# An antibody Fv against a chagasin domain protein

The target is a proteinase inhibitor I42 chagasin domain-containing protein from the Bacteroidota/Chlorobiota group.

Target sequence: MKIPTTLLFVFFGLYLFQSCDSQKTVIKNVPSDKLNNTYTIGMNDTLTIELKSNPTTGYVWSIDNKIKPKVIQELNHEFVKNNKTTDMVGAGGFDYWKFLPLKTGEVYLHFIYMREDGKINKEKYYKVAVE

Starting heavy and light chains, each numbered sequentially: VH: EVQLVESGGGLVQPGGSLRLSCATSGFTLSKYWMSWVRQAPGKGLVWIGEVMSYSGSTNYTPSLKDQFTISRDNAKNTLYLQMNSLRAEDTAVYYCTRGVSPGRISPSDAFDYWGQGTLVTVSS VL: DIQMTQSPSSLSASVGDRVTITCRASQDISNALNWYQQKPGKAPKLLIYYANRLQSGVPSRFSGSGSGTDFTFTISSLQPEDIATYYCQQEESFPTTFGQGTKLEIK

The two are predicted to dock like this:
Amino acid sequence: MKIPTTLLFVFFGLYLFQSCDSQKTVIKNVPSDKLNNTYTIGMNDTLTIELKSNPTTGYVWSIDNKIKPKVIQELNHEFVKNNKTTDMVGAGGFDYWKFLPLKTGEVYLHFIYMREDGKINKEKYYKVAVE
Amino acid sequence: EVQLVESGGGLVQPGGSLRLSCATSGFTLSKYWMSWVRQAPGKGLVWIGEVMSYSGSTNYTPSLKDQFTISRDNAKNTLYLQMNSLRAEDTAVYYCTRGVSPGRISPSDAFDYWGQGTLVTVSS
Amino acid sequence: DIQMTQSPSSLSASVGDRVTITCRASQDISNALNWYQQKPGKAPKLLIYYANRLQSGVPSRFSGSGSGTDFTFTISSLQPEDIATYYCQQEESFPTTFGQGTKLEIK
């Protein structure tokens, strides 16, 4: 059975419009050139994501998207200060975000490094695959 | 103190339009995911749609998408629901809701604050 | 859309009783289930999120359990102020959907 050329042309056009829809609130795909990293874990692993952070600047990391389907669940996150002998105030460190896999699948995470007034300093996109 | 106060409900004829307002206070509106949920008298809860923190992107229950529009005015701390082509089955109490705080857990559909609701009656 | 079915539709119980309400999802939703209490004439109030996590300020007599498709909401010792309709909500899939509700009355 032959697929008519007109049908293929219409399908291609519809695909392009849907991929540019800015009204979606759940991340379904992130182009590979925008991904900061891809994590692949098993059902018995705990995922840890390390993010450079300095909370004394007023900036904090948060996740900006809903996780659907619920492939992973946030366990906790904590800030760990850099080890310095003279550090009194303003020292940076790392945020460690831990996740538990709940089922196999793939999801995306959008982290935003943002100040209380809404100013955004950094953004990170991750793909998480649970096998 | 977090507060959500809906207004603009009332009687409207079938085919009519109405815009609801949700006045917010006690938090920075642009930092939170916000939703509208409705409840027909004596019935359960139906999620209408949401507006995303920061970007203001919206998403809707598919069967309601062409009828409702959610918008936000951060300067006025106000969320809106524009309702068009109203029918009798749109008669309900309409609630605005806030998702859980940013940075405490990932964004979710767990609504920790609700307004008191505003009644919309669609009748001839 | 994921359909949520609550059982029973209504029940009556005495003060001090252990009360159990169930919620079944039409497909696997992992732990993506929330419970709300709605007292007459009031807005819903979030009690439990992610199946078993108690919302801040909610009394410890309320609890939730389950994963996958079958979920349970429990009041360990019913109090007079627990008269309400209880709703489950799934957030596994877009759009989020609610169960039809369970009306709880005191005998």
């Amino acid at each position: 059975m032959k697929i008519p050329t007109t049908l293929l042309f219409v399908f291609f056009g519809l695909y392009l419009f849907q991929s540019c829809d800015s009204q979606k609130t759940v991340i379904k795909n992130v182009p590979s050139d925008k991904l900061n990293n891809t994590y692949t874990i098993g059902m018995n692993d705990t995922l840890t994501i390390e993010l450079k952070s300095n909370p004394t600047t007023g900036y904090v990391w948060s996740i900006d998207n809903k996780i659907k389907p619920k492939v992973i669940q946030e366990l906790n996150h904590e800030f760990v200060k850099n080890n310095k002998t003279t550090d009194m105030v303003g020292a940076g460190g790392f945020d460690y975000w831990k996740f538990l896999p709940l089922k196999t699948g793939e999801v995306y995470l959008h982290f935003i490094y943002m100040r209380e007034d809404g100013k955004i300093n950094k953004e990170k996109y991750y793909k998480v695959a649970v096998e | 103190e977090v507060q959500l106060v809906e207004s603009g409900g009332g009687l409207v004829q079938p085919g009519g339009s109405l815009r609801l307002s949700c006045a917010t206070s006690g938090f920075t509106l642009s930092k939170y995911w916000m939703s509208w949920v409705r409840q027909a008298p004596g019935k359960g809860l139906v999620w209408i749609g949401e507006v995303m923190s920061y970007s203001g992107s919206t998403n809707y229950t598919p069967s309601l998408k062409d009828q409702f529009t959610i918008s936000r005015d951060n300067a006025k701390n106000t969320l809106y629901l524009q309702m068009n082509s109203l029918r009798a089955e749109d008669t309900a109490v309409y609630y605005c809701t806030r998702g859980v705080s940013p940075g405490r857990i990932s964004p979710s559909d767990a609504f920790d604050y609700w307004g008191q609701g505003t009644l919309v009656t669609v009748s001839s | 859309d994921i359909q949520m079915t609550q059982s029973p539709s209504s029940l009556s119980a005495s003060v001090g009783d252990r009360v159990t309400i169930t919620c079944r999802a039409s497909q696997d939703i992992s732990n993506a289930l929330n419970w709300y209490q709605q007292k007459p004439g009031k807005a819903p109030k979030l009690l439990i999120y992610y199946a078993n996590r108690l919302q801040s300020g909610v009394p410890s007599r309320f609890s939730g359990s389950g994963s996958g498709t079958d979920f349970t909401f429990t009041i360990s010792s019913l109090q007079p102020e627990d008269i309400a309709t209880y709703y489950c909500q799934q957030e596994e899939s877009f759009p989020t959907t609610f169960g039809q509700g369970t009306k709880l009355e005191i005998k």

All structures and outcomes here are computed, with each substitution judged from a predicted interface rather than measured.

## CDR-H3 and the light chain

What happens if heavy CDR-H3 takes Ser106Phe and Pro107Arg? The result is a large predicted loss. In the starting design, our reference, Ser106 hydrogen-bonds through its backbone to target Glu74, and Pro107 rests against target Ile63, Asn65 and Lys66. The variant has no reliable placement, perhaps because of added bulk or a positive charge beside lysine.

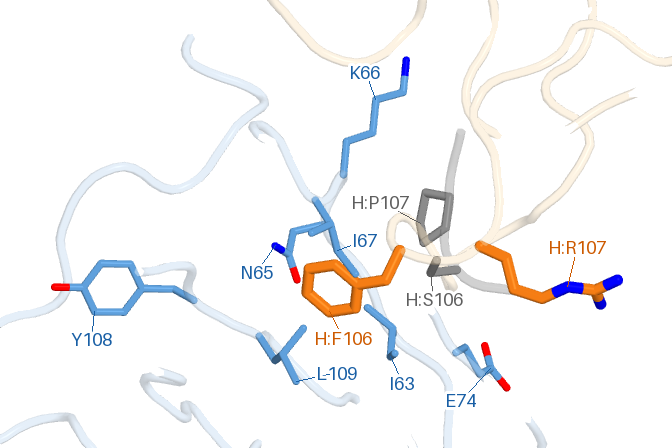
Heavy Ser106Phe and Pro107Arg on the earlier pose near target Ile63, Lys66 and Glu74, with old side chains gray, new ones orange and target residues blue. These views use one predicted model apiece and draw its polar contacts as dashes; only those that persist from model to model count as bonds in the text.

How do light Ser30Val in CDR-L1 and Glu92Ile in CDR-L3 fare? They bring a large predicted loss and an uncertain pose. Ser30 only grazes the target, but Glu92 forms a salt bridge with target Lys103 and a hydrogen bond to the Lys70 backbone. Isoleucine's side chain can make neither, which makes it the likelier cause.

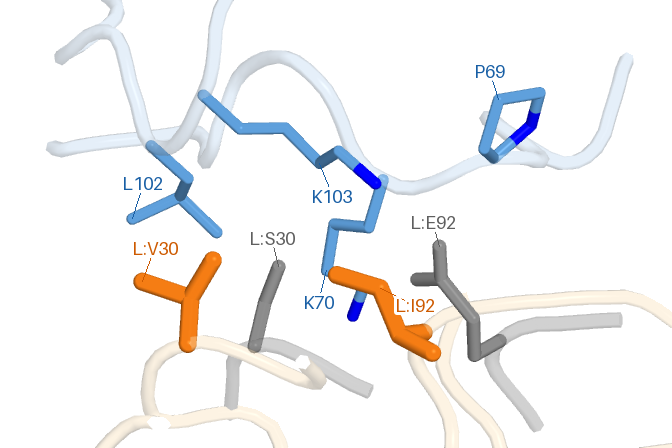
Light Glu92Ile and Ser30Val near target Pro69, Lys70 and Lys103.

What about heavy Pro107Asp with light Arg53Leu in CDR-L2? This step is a predicted loss. Asp107 pairs with target Lys70, while Leu53 loses arginine's faint contact with target Gln73. The pose shifts, and heavy Lys31 loses its salt bridge to target Glu116, so the new pairing may come at a cost elsewhere.

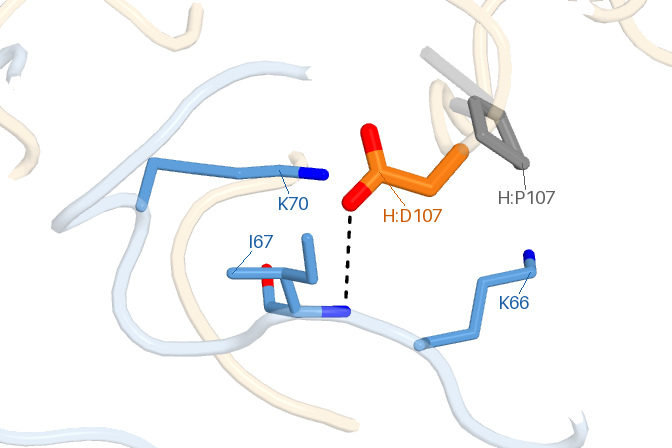
Heavy Pro107Asp near target Lys66, Ile67 and Lys70, with the old binder laid onto the new pose.

## CDR-H2 and CDR-H3

Where do heavy Tyr54Asn in CDR-H2 and Ser108His in CDR-H3 lead? They lead to a large predicted loss. Asn54 keeps tyrosine's contact with target Met114 and hydrogen-bonds to Ser62; His108 bonds to target Gln73, where serine only brushed Lys66. The antibody shifts, however, and heavy Glu50 and Met52 stop packing against target Thr25, possibly outweighing the new bonds.

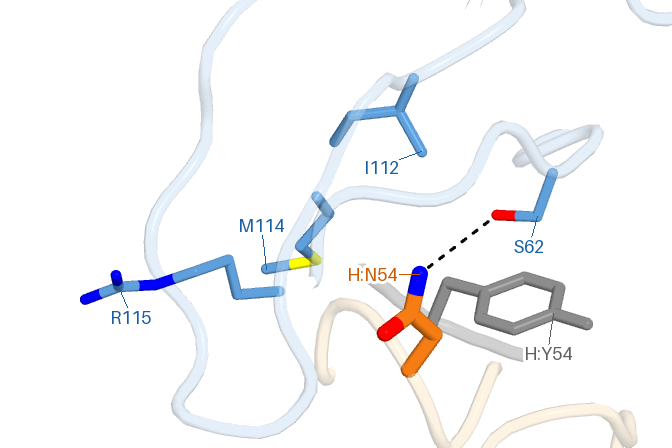
Heavy Tyr54Asn near target Ser62 and Met114, with the old binder laid onto the new pose.

What follows from heavy Met52His and Pro107Val? A predicted gain makes this pair the new reference. His52 keeps methionine's contact with target Asp64 but leaves Thr25, and Val107 trades proline's packing for a glancing contact with target Lys70. The pose shifts, and heavy Ser55 now hydrogen-bonds to target Asp64, and heavy Tyr54 to the Met114 backbone. Removing proline's constraint may help the antibody settle, though the aspartate and arginine variants suggest that this alone is not enough.

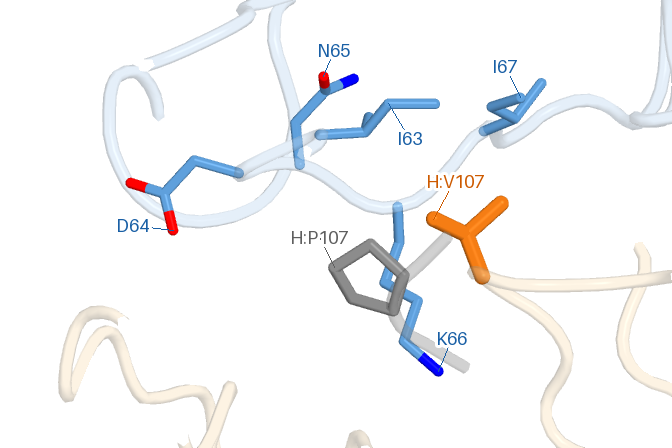
Heavy Pro107Val near target Ile63, Asn65 and Lys66.

What does heavy Asn59Gly do on its own? It gives a predicted gain and joins the reference. Asn59 hydrogen-bonds to and packs against target Thr25, which glycine scarcely reaches. Heavy Glu50 now regains its packing on Thr25, suggesting that room is worth more here than asparagine's bond.

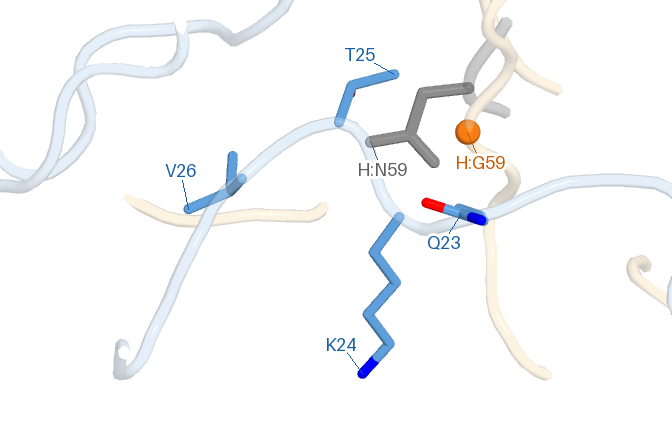
Heavy Asn59Gly near target Gln23 and Thr25.

## Around heavy positions 58 and 109

How does the design respond to heavy Thr58Val in CDR-H2 and Asp109Asn in CDR-H3? There is a large predicted loss, with no dependable pose. Thr58 lightly contacts target Ser22 through Thr25, whereas Asp109 forms salt bridges with target Lys66 and Lys68. Both substitutions roughly preserve shape, so the missing charge is a plausible cause.

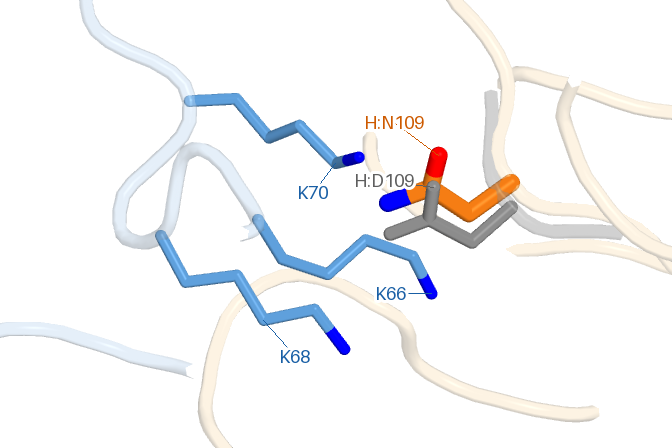
Heavy Asp109Asn on the earlier pose near target Lys66, Lys68 and Lys70.

And heavy Asp109Trp alone? This too is a large predicted loss. Tryptophan packs against target Val26, Lys66 and Lys68 but cannot form aspartate's salt bridges. The pose moves, and light Glu92 loses its hold on target Pro69 and the Lys70 backbone. This lysine-rich loop appears to prefer a small acid to a broad ring.

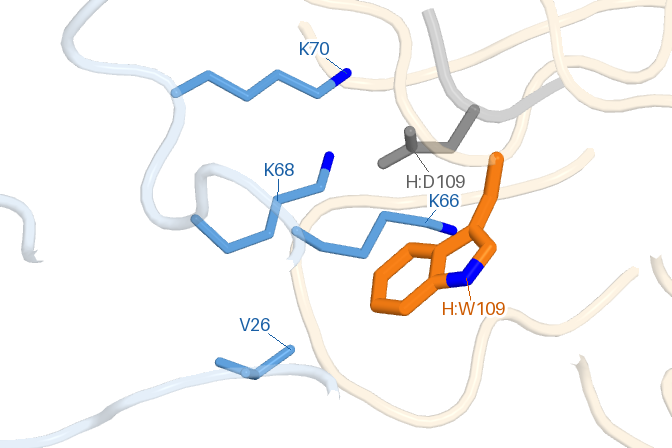
Heavy Asp109Trp near target Val26, Lys66 and Lys68.

What comes of heavy Trp33Asn in CDR-H1 with Thr58Leu? The pair produces a large predicted loss and cannot be placed reliably. Trp33 lies across target Thr25, Asp64, Asn65 and Lys66, a surface that asparagine is probably too small to cover. Leucine, replacing the lightly engaged Thr58, may also contribute.

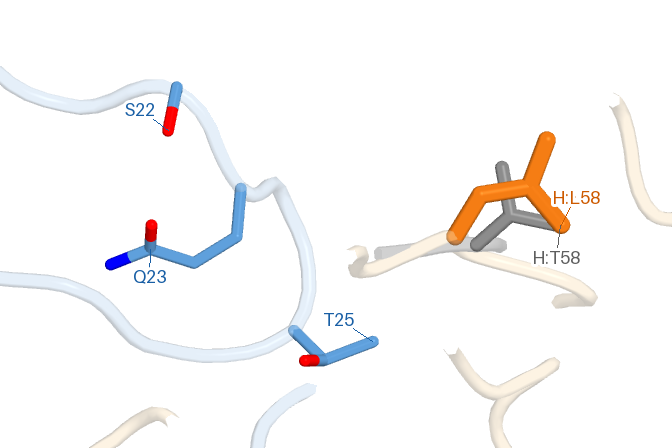
Heavy Thr58Leu near target Ser22, Gln23 and Thr25.

What if heavy Asp109Leu accompanies light Glu92Gly? A large predicted loss follows, and the pose is again unresolved. The substitutions remove the acids that pair with target Lys66, Lys68 and Lys103. Their effects cannot be separated, but the result fits a need for negative charge here.

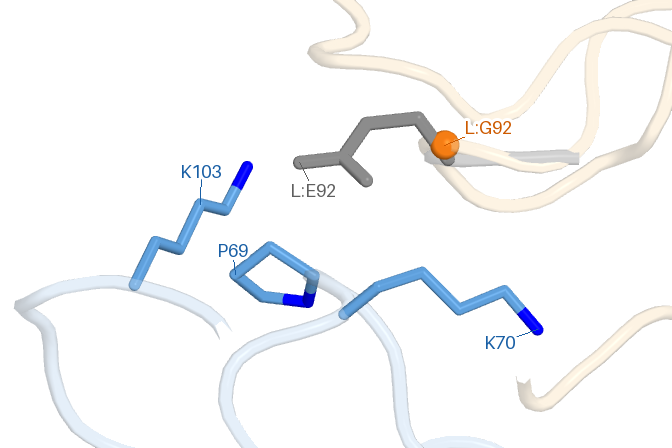
Light Glu92Gly on the earlier pose near target Pro69, Lys70 and Lys103.

## CDR-H2 and the surrounding loops

How do heavy Tyr54Leu and light Ser93Tyr in CDR-L3 compare with the reference? They yield a predicted gain, and both are carried forward. Leu54 gives up tyrosine's hydrogen bond to the target Met114 backbone but still packs against Met114 and Glu116. Tyr93 rests on target Pro69, where serine only skimmed Lys68. Heavy His52 also gains a hydrogen bond to target Ser62, and heavy Thr58 bonds backbone to backbone with target Lys24. Leucine beside methionine and a ring against proline are both plausible nonpolar fits.

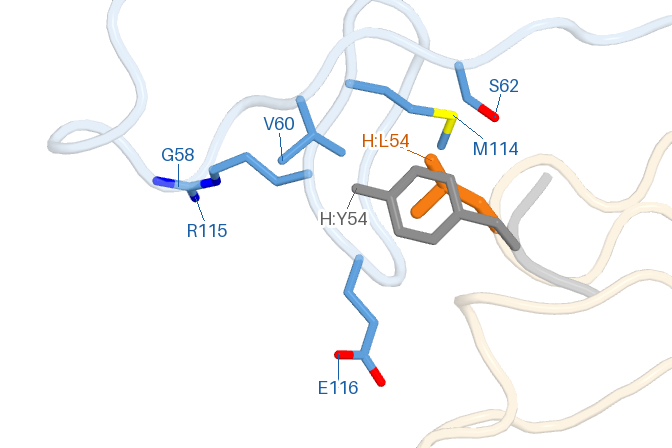
Heavy Tyr54Leu near target Met114, Arg115 and Glu116.

What is the effect of heavy Ser30Pro in CDR-H1 and Ser55Gln in CDR-H2? It is a large predicted loss. Pro30 drops serine's contact with target Glu116, and Gln55 hydrogen-bonds to target Ser62 instead of Asp64. Heavy His52 loses its bonds to target Ser62 and the Ile63 backbone, so the longer glutamine may be competing with it.

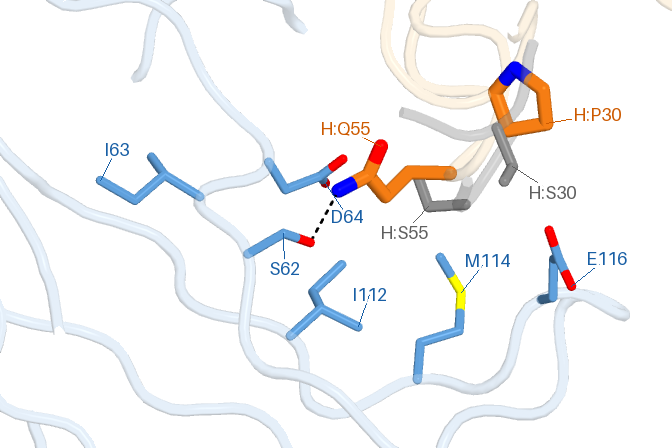
Heavy Ser55Gln and Ser30Pro near target Ser62, Asp64 and Glu116.

How about heavy His52Phe with light Tyr93Glu? The answer is a predicted loss. Phe52 packs against target Ser62 and Asp64 but lacks the ring nitrogens for histidine's hydrogen bonds. Glu93 makes only faint contact with target Lys68 and Pro69, losing tyrosine's packing. An acid near the lysines does not seem to help automatically.

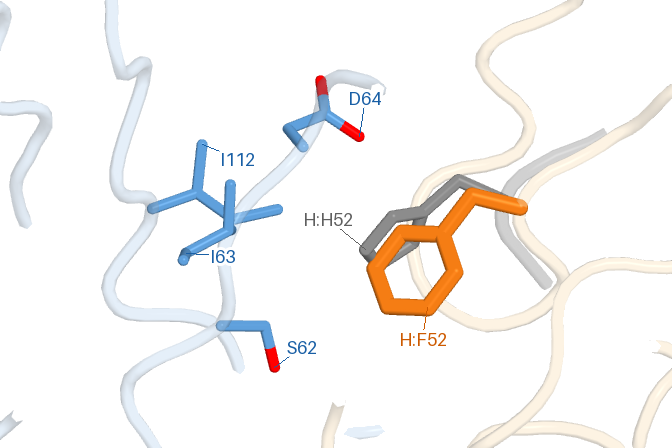
Heavy His52Phe near target Ser62, Ile63 and Asp64.

What do heavy Thr58Gln and Ser108Trp bring? Together they register a predicted loss. Gln58 loses the backbone hydrogen bonds that Thr58 makes with target Lys24 and Thr25. Trp108 packs against target Lys66 and Ile67 but forfeits serine's bond to Lys70. The larger side chains may disturb both loops' placement.

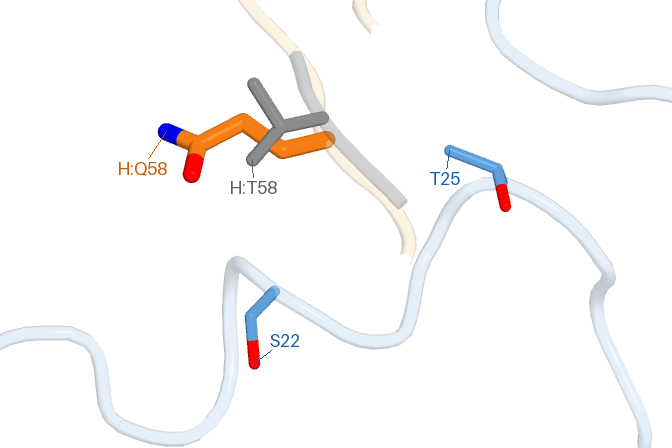
Heavy Thr58Gln near target Ser22 and Thr25.

What happens with heavy Ser30Asn and Leu54Arg? The step ends in a predicted loss. In place of the old packing, Asn30 hydrogen-bonds to target Glu116, while Arg54 forms a salt bridge with it and bonds to the Met114 backbone. These contacts look favorable and do not explain the result. The cost may lie elsewhere, as heavy His52 loses its bond to target Ser62 and heavy Ser106 its bonds to Glu74.

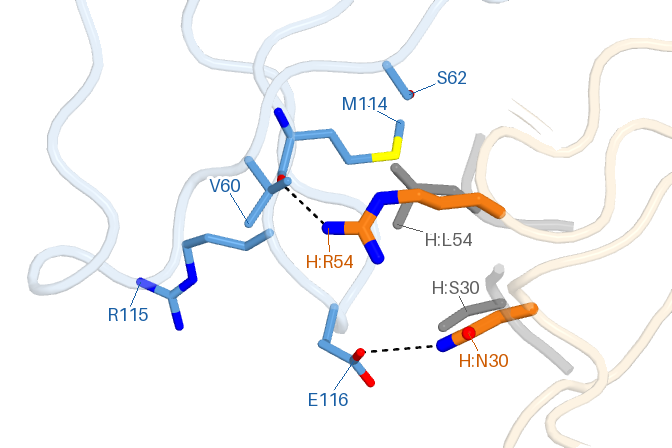
Heavy Leu54Arg and Ser30Asn near target Met114 and Glu116.

## The whole interface

The best design carries heavy Met52His, Tyr54Leu, Asn59Gly and Pro107Val with light Ser93Tyr. It shows a large predicted gain over the start, and its interface is modelled with confidence.

Its sequence is: VH: EVQLVESGGGLVQPGGSLRLSCATSGFTLSKYWMSWVRQAPGKGLVWIGEVHSLSGSTGYTPSLKDQFTISRDNAKNTLYLQMNSLRAEDTAVYYCTRGVSPGRISVSDAFDYWGQGTLVTVSS VL: DIQMTQSPSSLSASVGDRVTITCRASQDISNALNWYQQKPGKAPKLLIYYANRLQSGVPSRFSGSGSGTDFTFTISSLQPEDIATYYCQQEEYFPTTFGQGTKLEIK

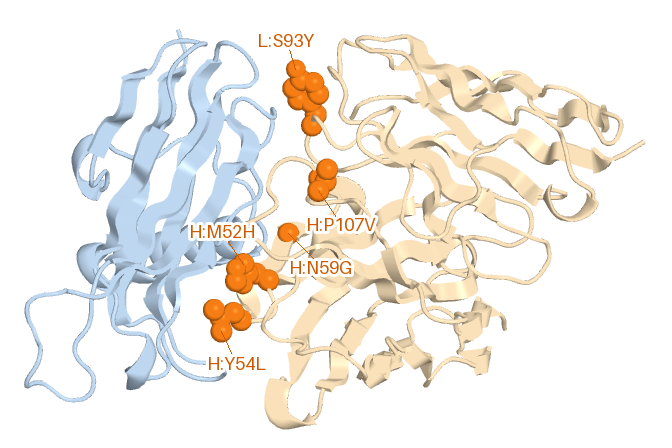
The final complex, with the target pale blue, the binder pale orange and side chains that differ from the start as orange spheres.

The predictions favor acids that reach the target's lysines: heavy Asp109 for Lys66 and Lys68, heavy Glu50 for Lys66, light Glu91 for Lys70 and light Glu92 for Lys103. They also favor nonpolar packing, with heavy Trp33 across target Thr25 and Lys66, heavy Leu54 on Met114 and light Tyr93 on Pro69. Heavy Ile105, never varied, lies against target Ile67, Ile72 and Phe99.

Compact hydrogen-bonding side chains appear to suit heavy 52, 55, 106 and 108, facing target Ser62, Asp64, Glu74 and Lys70. Threonine is favored at heavy 58, glycine at 59 and valine at 107. Only the substitutions to Gly59 and Trp109 are tested alone, so the other preferences are less certain. The predictions argue against removing the acids at heavy 109 and light 92, shrinking heavy Trp33, enlarging those serines, or adding polar contacts that displace existing ones.